The nanobody covers a largely helical surface of the ParE toxin, from a type II toxin-antitoxin system (parDE) of Actinomycetota. Aspartates and glutamates lie among nonpolar side chains there, and the site extends onto a short strand and the toxin's N-terminus. All structures and binding effects described here are computed, and none has been measured.

Target sequence: MTLRPVVFHPGVEDDLASIYEHYEAFDSSLPGRFEARLDDQVERIEMFPESGAVLFEPYRRVLLKRFPYMAVYVVRNDRIDVLAVIGVRRDPESIEAAVSGRGDE

Starting nanobody: QWQLVESGGGLVQAGGSLRLSCTASGFDRRVKSVGWYRQTAGNEREWVAFISSRGDTKYADSVKGRFTISRDNAKNTVYLQMNSLKPEDTAVYYCATRRLRRFRLVIYWGQGTPVTVSS

Folding the sequences together gives this model.
Amino acid sequence: MTLRPVVFHPGVEDDLASIYEHYEAFDSSLPGRFEARLDDQVERIEMFPESGAVLFEPYRRVLLKRFPYMAVYVVRNDRIDVLAVIGVRRDPESIEAAVSGRGDE
Amino acid sequence: QWQLVESGGGLVQAGGSLRLSCTASGFDRRVKSVGWYRQTAGNEREWVAFISSRGDTKYADSVKGRFTISRDNAKNTVYLQMNSLKPEDTAVYYCATRRLRRFRLVIYWGQGTPVTVSS
Repeated sequence: MTLRPVVFHPGVEDDLASIYEHYEAFDSSLPGRFEARLDDQVERIEMFPESGAVLFEPYRRVLLKRFPYMAVYVVRNDRIDVLAVIGVRRDPESIEAAVSGRGDE
Repeated sequence: QWQLVESGGGLVQAGGSLRLSCTASGFDRRVKSVGWYRQTAGNEREWVAFISSRGDTKYADSVKGRFTISRDNAKNTVYLQMNSLKPEDTAVYYCATRRLRRFRLVIYWGQGTPVTVSS
């Protein structure tokens, strides 16, 4: 049994920048709360890589509590890549395109 | 400002025991998951053990059954109890925690505590 480090795809920085800007407009405390809920799910992924539901093979997702967002990830041989942080209500084809594009990199 | 400090390392005979401590200070929130790693000269750091904020644990196969990781959240401290030590356990031991800081995952490392297991 080995522990795999979690790594963010570069696109996640852009995802989070947009999300934080969105929530800042409503309440300056919301970006910090979003960050905390995402960090909780990263810990879950680290500890239990296969606990997230399969979104579509080979990609899995974990839902953030209290926010309508998910973190989409894939388990590699030596690491876990978080590929995207995406709203759960986005069009399924748009989600698939964004995730697959980052997953091939 | 934000730092992890390891302690408890030293010289011990094969078959002996040591308890390492990793104390976190200066963090704006309690530390969640903590890992122990070890490194010998000329090699990459090797993962040893991991404990989640909820107390779930994992161990590298090389230490399973001999090492126990635990935590005391009131003291913001994580422990590594090392029993049945072998010469191949000789290394500098580091604790680390991963934290999401706005856009990036950041790993904070302690400065290390040396452990020497003599035959």

Residues are numbered sequentially along each chain, not by an antibody scheme. Each step makes substitutions in the template, meaning the best nanobody so far.

Q: What comes of changing aspartate 56 to glutamate in CDR2, where it rests against the target's Met47 and Phe48?

A: The substitution is predicted to be neutral and is not kept. Glu56 touches the same pair, so its extra length seems to add nothing.

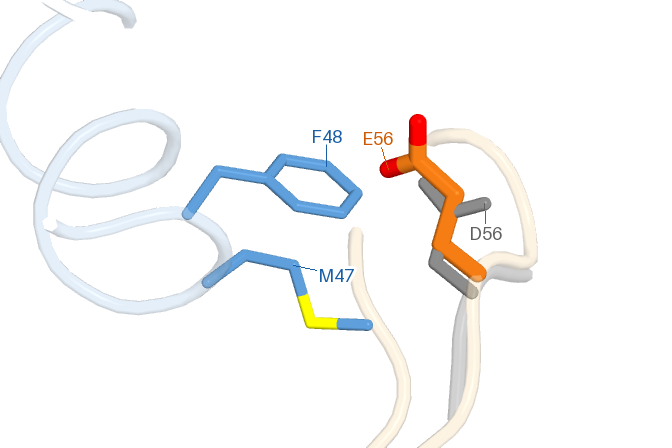
Aspartate 56 to glutamate, with the old side chain in gray, the new in orange and the target's Met47 and Phe48 in blue. Only one of the repeated predictions is pictured each time, with dashes for its possible hydrogen bonds; some don't hold up in repeat predictions, and the text doesn't count them.

Q: What about leucine 105 to methionine in CDR3, which sits on the target's Val6, Phe8 and Val42?

A: Predicted binding is weaker. Met105 loses Val6, and the binder's Arg102 stops leaning on target Tyr20. Branched leucine probably fits this nonpolar patch better than a flexible, unbranched chain.

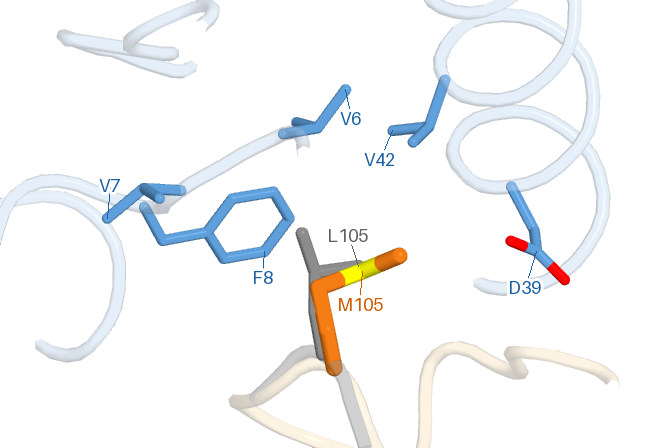
Leucine 105 to methionine, near target Val6, Phe8 and Val42.

Q: Ser52 in CDR2 lies against target Glu43. How does serine 52 to valine fare?

A: It underperforms in silico. Val52 keeps Glu43 and also reaches target Met47, so the contacts do not explain the decline.

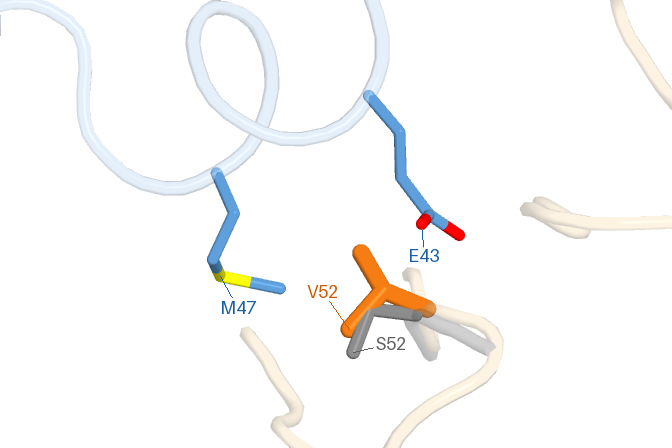
Serine 52 to valine, beside target Glu43 and Met47.

Q: What does leucine 105 to aspartate do at the contact with target Val6, Phe8 and Val42?

A: It is predicted to be severely damaging. Asp105 retains only Phe8, while the binder also loses contacts with target Asp39 and Tyr20. Placing a charge against nonpolar groups likely costs it water without supplying a partner.

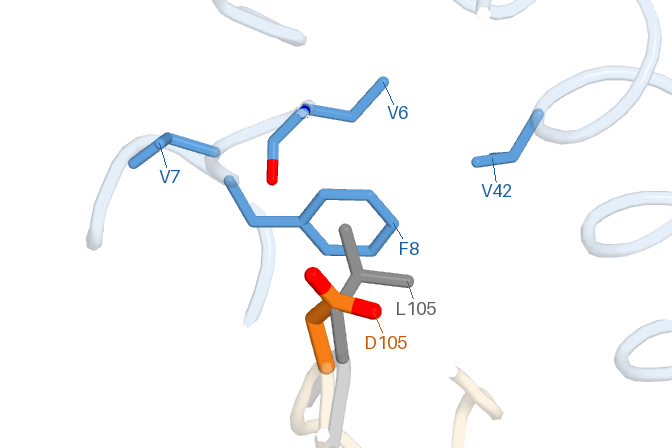
Leucine 105 to aspartate, with target Val6, Val7, Phe8 and Val42.

Q: Arg102 in CDR3 leans on target Tyr20 and forms backbone hydrogen bonds to Tyr20 and Glu35. What follows from arginine 102 to histidine?

A: The substitution is predicted to diminish binding. Only the bond to Glu35 survives, suggesting that histidine is too short to lie along the tyrosine ring.

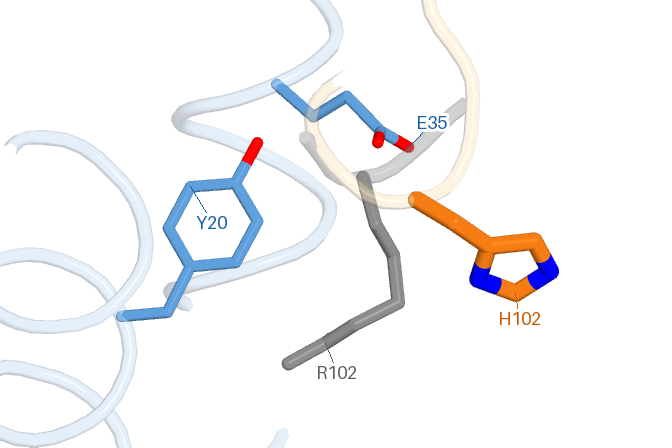
Arginine 102 to histidine, near target Tyr20 and Glu35.

Q: Ser33 in CDR1 hydrogen-bonds to target Glu43 and Glu46, while Tyr59 in CDR2 grazes target Met1. What of serine 33 to arginine with tyrosine 59 to leucine?

A: The pair is predicted to be deleterious. Leu59 stays marginal and Arg33 forms a salt bridge to Glu46, but the binder's Arg98 loses its bridge to target Asp39, and both Arg98 and Leu105 leave target Val42. Arg33 may crowd its neighbors, though neither substitution is tested alone.

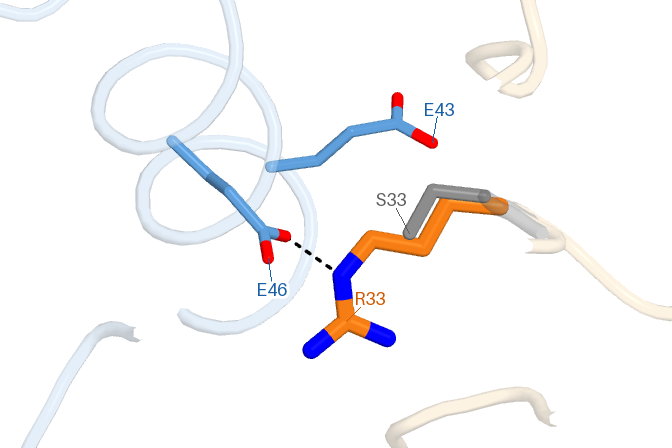
Serine 33 to arginine, with target Glu43 and Glu46.

Q: Arg29 in CDR1 brushes target Gly32 and Ala36, and the binder's Ser52 touches target Glu43. How do arginine 29 to lysine and serine 52 to asparagine fare together?

A: The variant outperforms the template in silico and replaces it. Lys29 makes no lasting contact here, Asn52 settles against target Met47, and the binder's Ser33 now bonds to Glu43 through its side chain instead of its backbone. Binder Leu105 leaves target Val42. The rearrangement around Glu43 may help, but neither substitution can be credited alone.

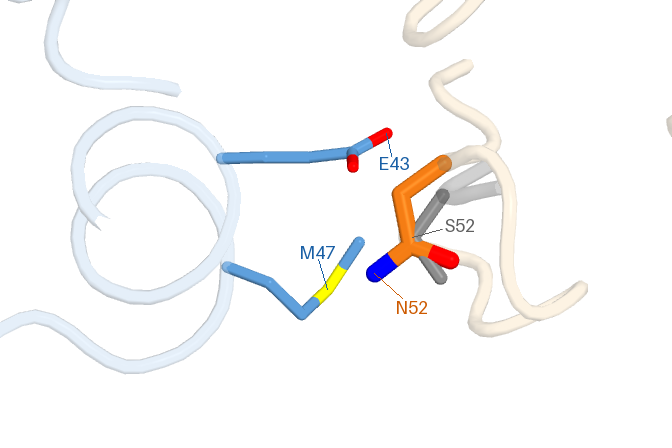
Serine 52 to asparagine, beside target Glu43 and Met47.

Q: In CDR3, Arg101 skims target Glu35, and Leu105 now covers target Val6, Val7 and Phe8. What about arginine 101 to histidine plus leucine 105 to serine?

A: Predicted binding is much weaker. His101 remains peripheral, while Ser105 reaches only Phe8. Given the earlier results at 105, lost nonpolar contact is the likelier cause.

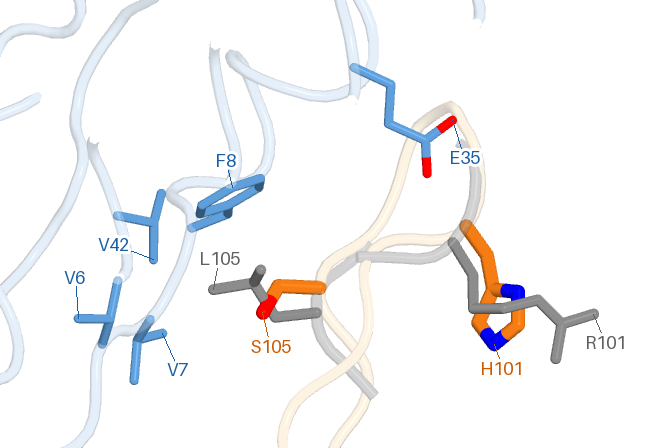
Leucine 105 to serine and arginine 101 to histidine, with target Val6, Val7, Phe8 and Glu35.

Q: What is the effect of arginine 99 to glutamine, at a CDR3 position with no consistent target contact?

A: It is predicted to boost binding, and this variant becomes the template. Gln99 also lacks a steady partner, though the binder's framework Trp47 gains contact with target Met1. The contacts offer no direct explanation; one less charge in an arginine-rich loop might help it settle.

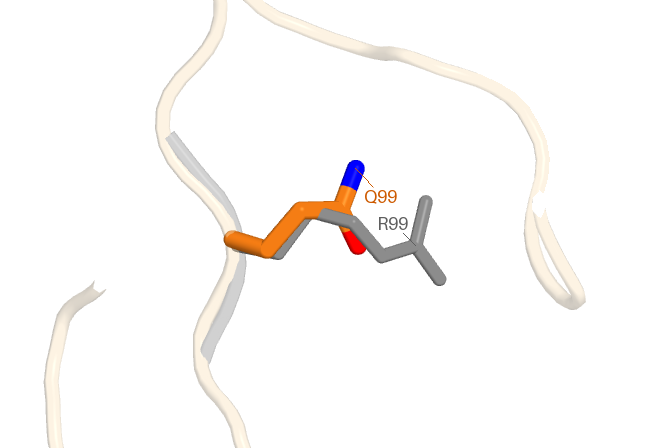
Arginine 99 to glutamine, with no target residue close enough to draw.

Q: The hydroxyl of binder Ser33 bonds to target Glu43 and Glu46. What happens with serine 33 to threonine?

A: This variant underperforms in silico. Thr33 keeps both bonds, leaving the drop unexplained by contacts. As with arginine, there may be little room for added bulk.

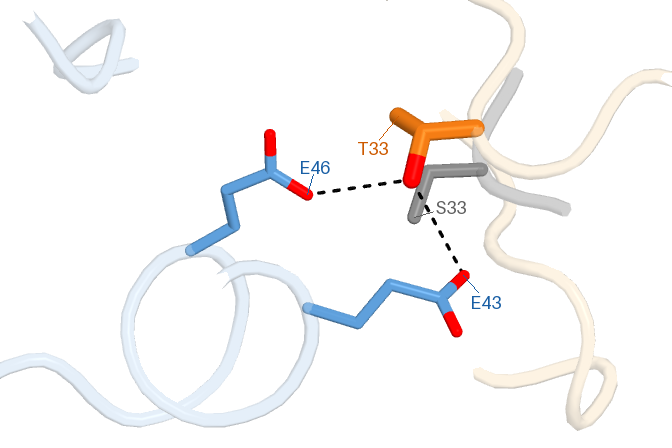
Serine 33 to threonine, with target Glu43 and Glu46.

Q: On this template, what does aspartate 56 to glutamate do against target Met47 and Phe48?

A: It is again predicted to be neutral and is left out. Both contacts persist, although the binder's Trp47 slips off target Met1. Either acidic side chain appears to serve.

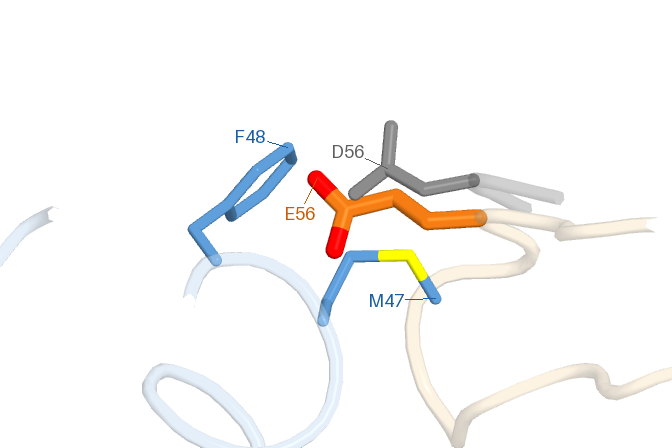
Aspartate 56 to glutamate, beside target Met47 and Phe48.

Q: Lys32 in CDR1 forms salt bridges with target Asp39 and Asp40 and touches Glu43. What if lysine 32 to arginine accompanies aspartate 56 to glutamate, next to target Met47 and Phe48?

A: The combination is predicted to be tolerated, without displacing the template. Glu56 keeps its partners. Arg32 adds a bridge to Glu43 and a bond to target Ala36's backbone, but approaches the like-charged target Arg37. Binder Trp47 and Asn52 lose target Met1 and Glu43 respectively, so gains and losses may cancel.

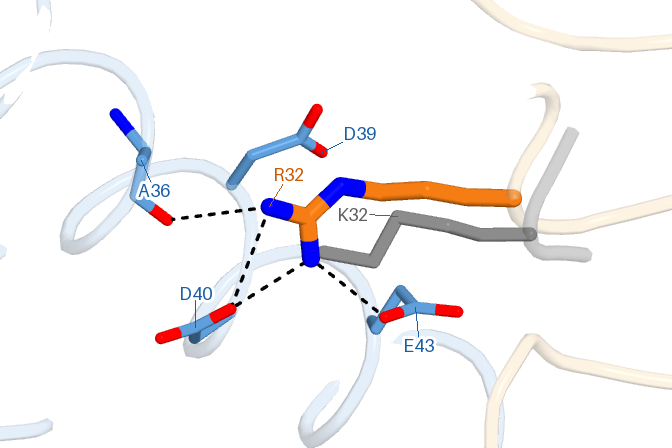
Lysine 32 to arginine, with target Ala36, Asp39, Asp40 and Glu43.

Q: Ser53 in CDR2 hydrogen-bonds to target Glu43 through both backbone and side chain. How does serine 53 to aspartate turn out?

A: It is predicted to diminish binding sharply. Both bonds vanish, and Asp53 puts a negative charge beside Glu43. Repulsion probably unsettles the neighborhood, since binder Ser33 and Asp56 also lose target Glu46 and Phe48 respectively.

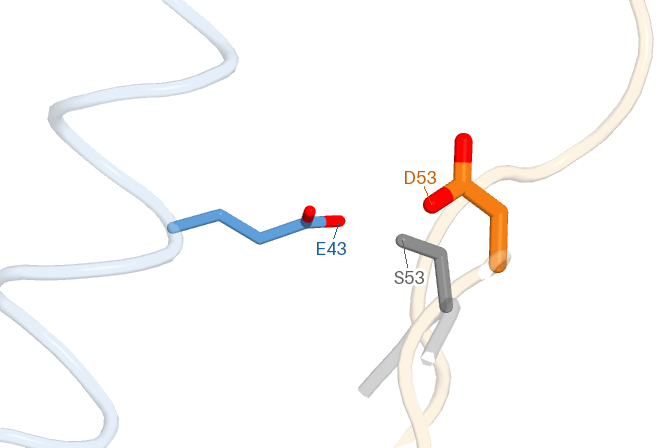
Serine 53 to aspartate, beside target Glu43.

Q: What does lysine 32 to arginine do alone, facing target Asp39, Asp40 and Glu43?

A: Predicted binding is about the same, and the template stands. Arg32 bridges to all three acids, but lysine apparently already supplies the useful charge.

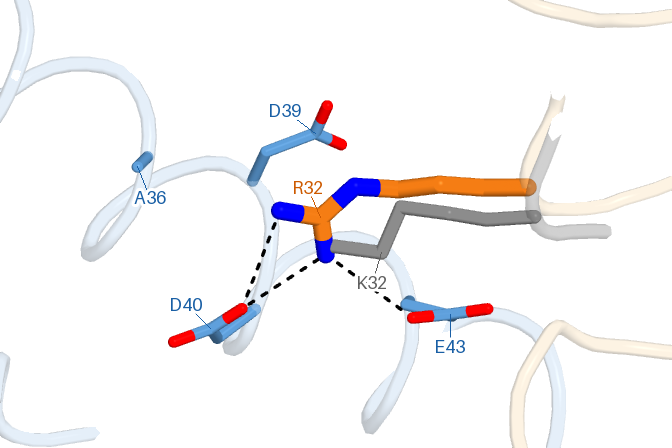
Lysine 32 to arginine, near target Asp39, Asp40 and Glu43.

Q: And serine 53 to alanine, at the paired hydrogen bonds to target Glu43?

A: This step is predicted to be deleterious, though less so than aspartate. Ala53 retains only the backbone bond, suggesting that serine's hydroxyl itself contributes.

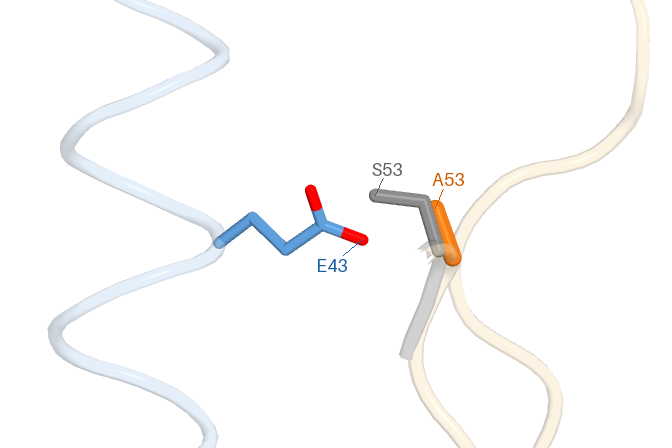
Serine 53 to alanine, beside target Glu43.

Q: In CDR3, Arg98 bridges to target Asp39 and Glu46 and rests on Val42, while binder Arg102 engages target Tyr20 and Glu35. What results from arginine 98 to glycine with arginine 102 to tyrosine?

A: Predicted binding is far weaker. The variant cannot be placed reliably on the target, so its contacts are unknown. Removing Arg98's salt bridges is a plausible cause, but the change at 102 may share the blame.

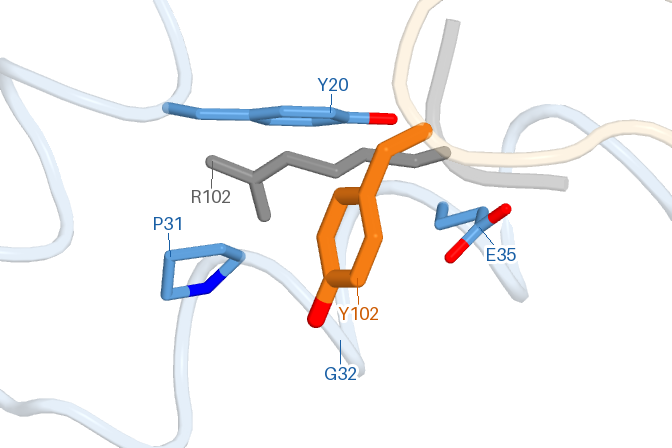
Arginine 102 to tyrosine, with target Tyr20, Pro31, Gly32 and Glu35.

Q: Lys58 in CDR2 lies along target Met1 and Met47 and bonds to the latter's backbone. What about lysine 58 to histidine, together with arginine 98 to histidine opposite target Asp39 and Glu46?

A: The pair underperforms badly in silico, and no dependable binding arrangement emerges. Histidine is shorter and mostly uncharged, so it probably replaces neither long, positive side chain well, though the two effects cannot be separated.

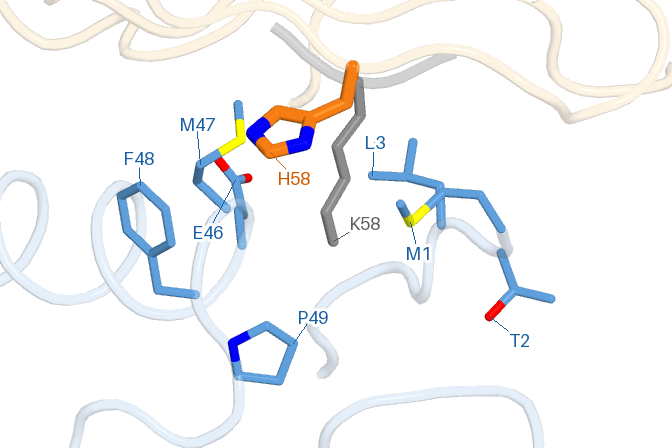
Lysine 58 to histidine, overlaid on the template's pose near target Met1, Leu3 and Met47.

Q: How does arginine 101 to lysine fare, where the binder only skims target Glu35?

A: The substitution is predicted to be neutral and is not adopted. Lys101 is equally peripheral and keeps the charge, which likely explains the small effect.

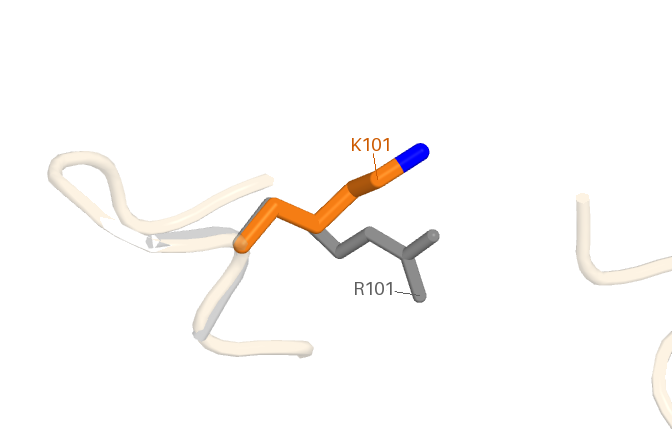
Arginine 101 to lysine, with no target residue near enough to show.

Q: Leu100 in CDR3 nestles among target Phe8, Glu35, Leu38 and Asp39, and binder Arg98 pairs with target Asp39 and Glu46. What comes of arginine 98 to leucine plus leucine 100 to tyrosine?

A: Together they are predicted to be highly damaging, and the modelled complex is too uncertain to assign contacts. Leucine cannot form salt bridges, and tyrosine may be too large at 100. Every variant lacking Arg98 fares this poorly, although each carries a second substitution.

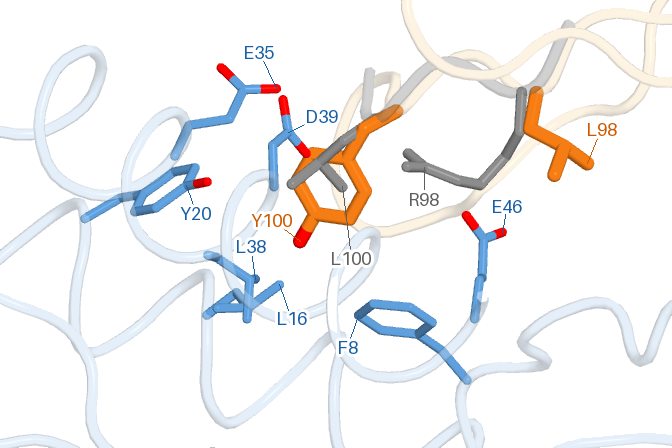
Leucine 100 to tyrosine and arginine 98 to leucine, with target Phe8, Leu38, Asp39 and Glu46.

The best design overall carries arginine 29 to lysine, serine 52 to asparagine and arginine 99 to glutamine. It outperforms the starting nanobody in silico, with a confidently predicted interface. In this model, Lys29 forms a salt bridge with target Glu35, and Asn52 touches target Glu43 and Met47.

Final nanobody: QWQLVESGGGLVQAGGSLRLSCTASGFDKRVKSVGWYRQTAGNEREWVAFINSRGDTKYADSVKGRFTISRDNAKNTVYLQMNSLKPEDTAVYYCATRQLRRFRLVIYWGQGTPVTVSS

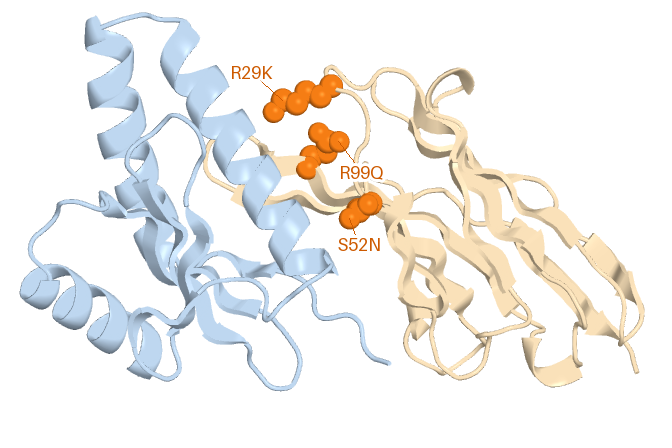
The final complex, with the target in pale blue, the binder in pale orange and the substituted side chains as orange spheres.

The predictions favor a binder that meets the target's acidic helix with positive charges and small hydrogen-bond donors. That means lysine or arginine at 32 for target Asp39 and Asp40, serines at 33 and 53 around target Glu43, and probably arginine at 98 between target Asp39 and Glu46. They also favor leucine at 105 on the nonpolar strand and arginine at 102 along target Tyr20. Binder Trp47, Phe50, Leu100 and Phe103 supply further nonpolar contact, though none is varied alone. Glutamine is preferred to arginine at 99, and Lys29 with Asn52 is favored as a pair.

Swaps that keep the charge at binder positions 56 and 101 make little predicted difference. The predictions argue against an acid at 53, a charged or small polar residue at 105, extra bulk at 33 and valine at 52. An added contact does not by itself mean stronger predicted binding.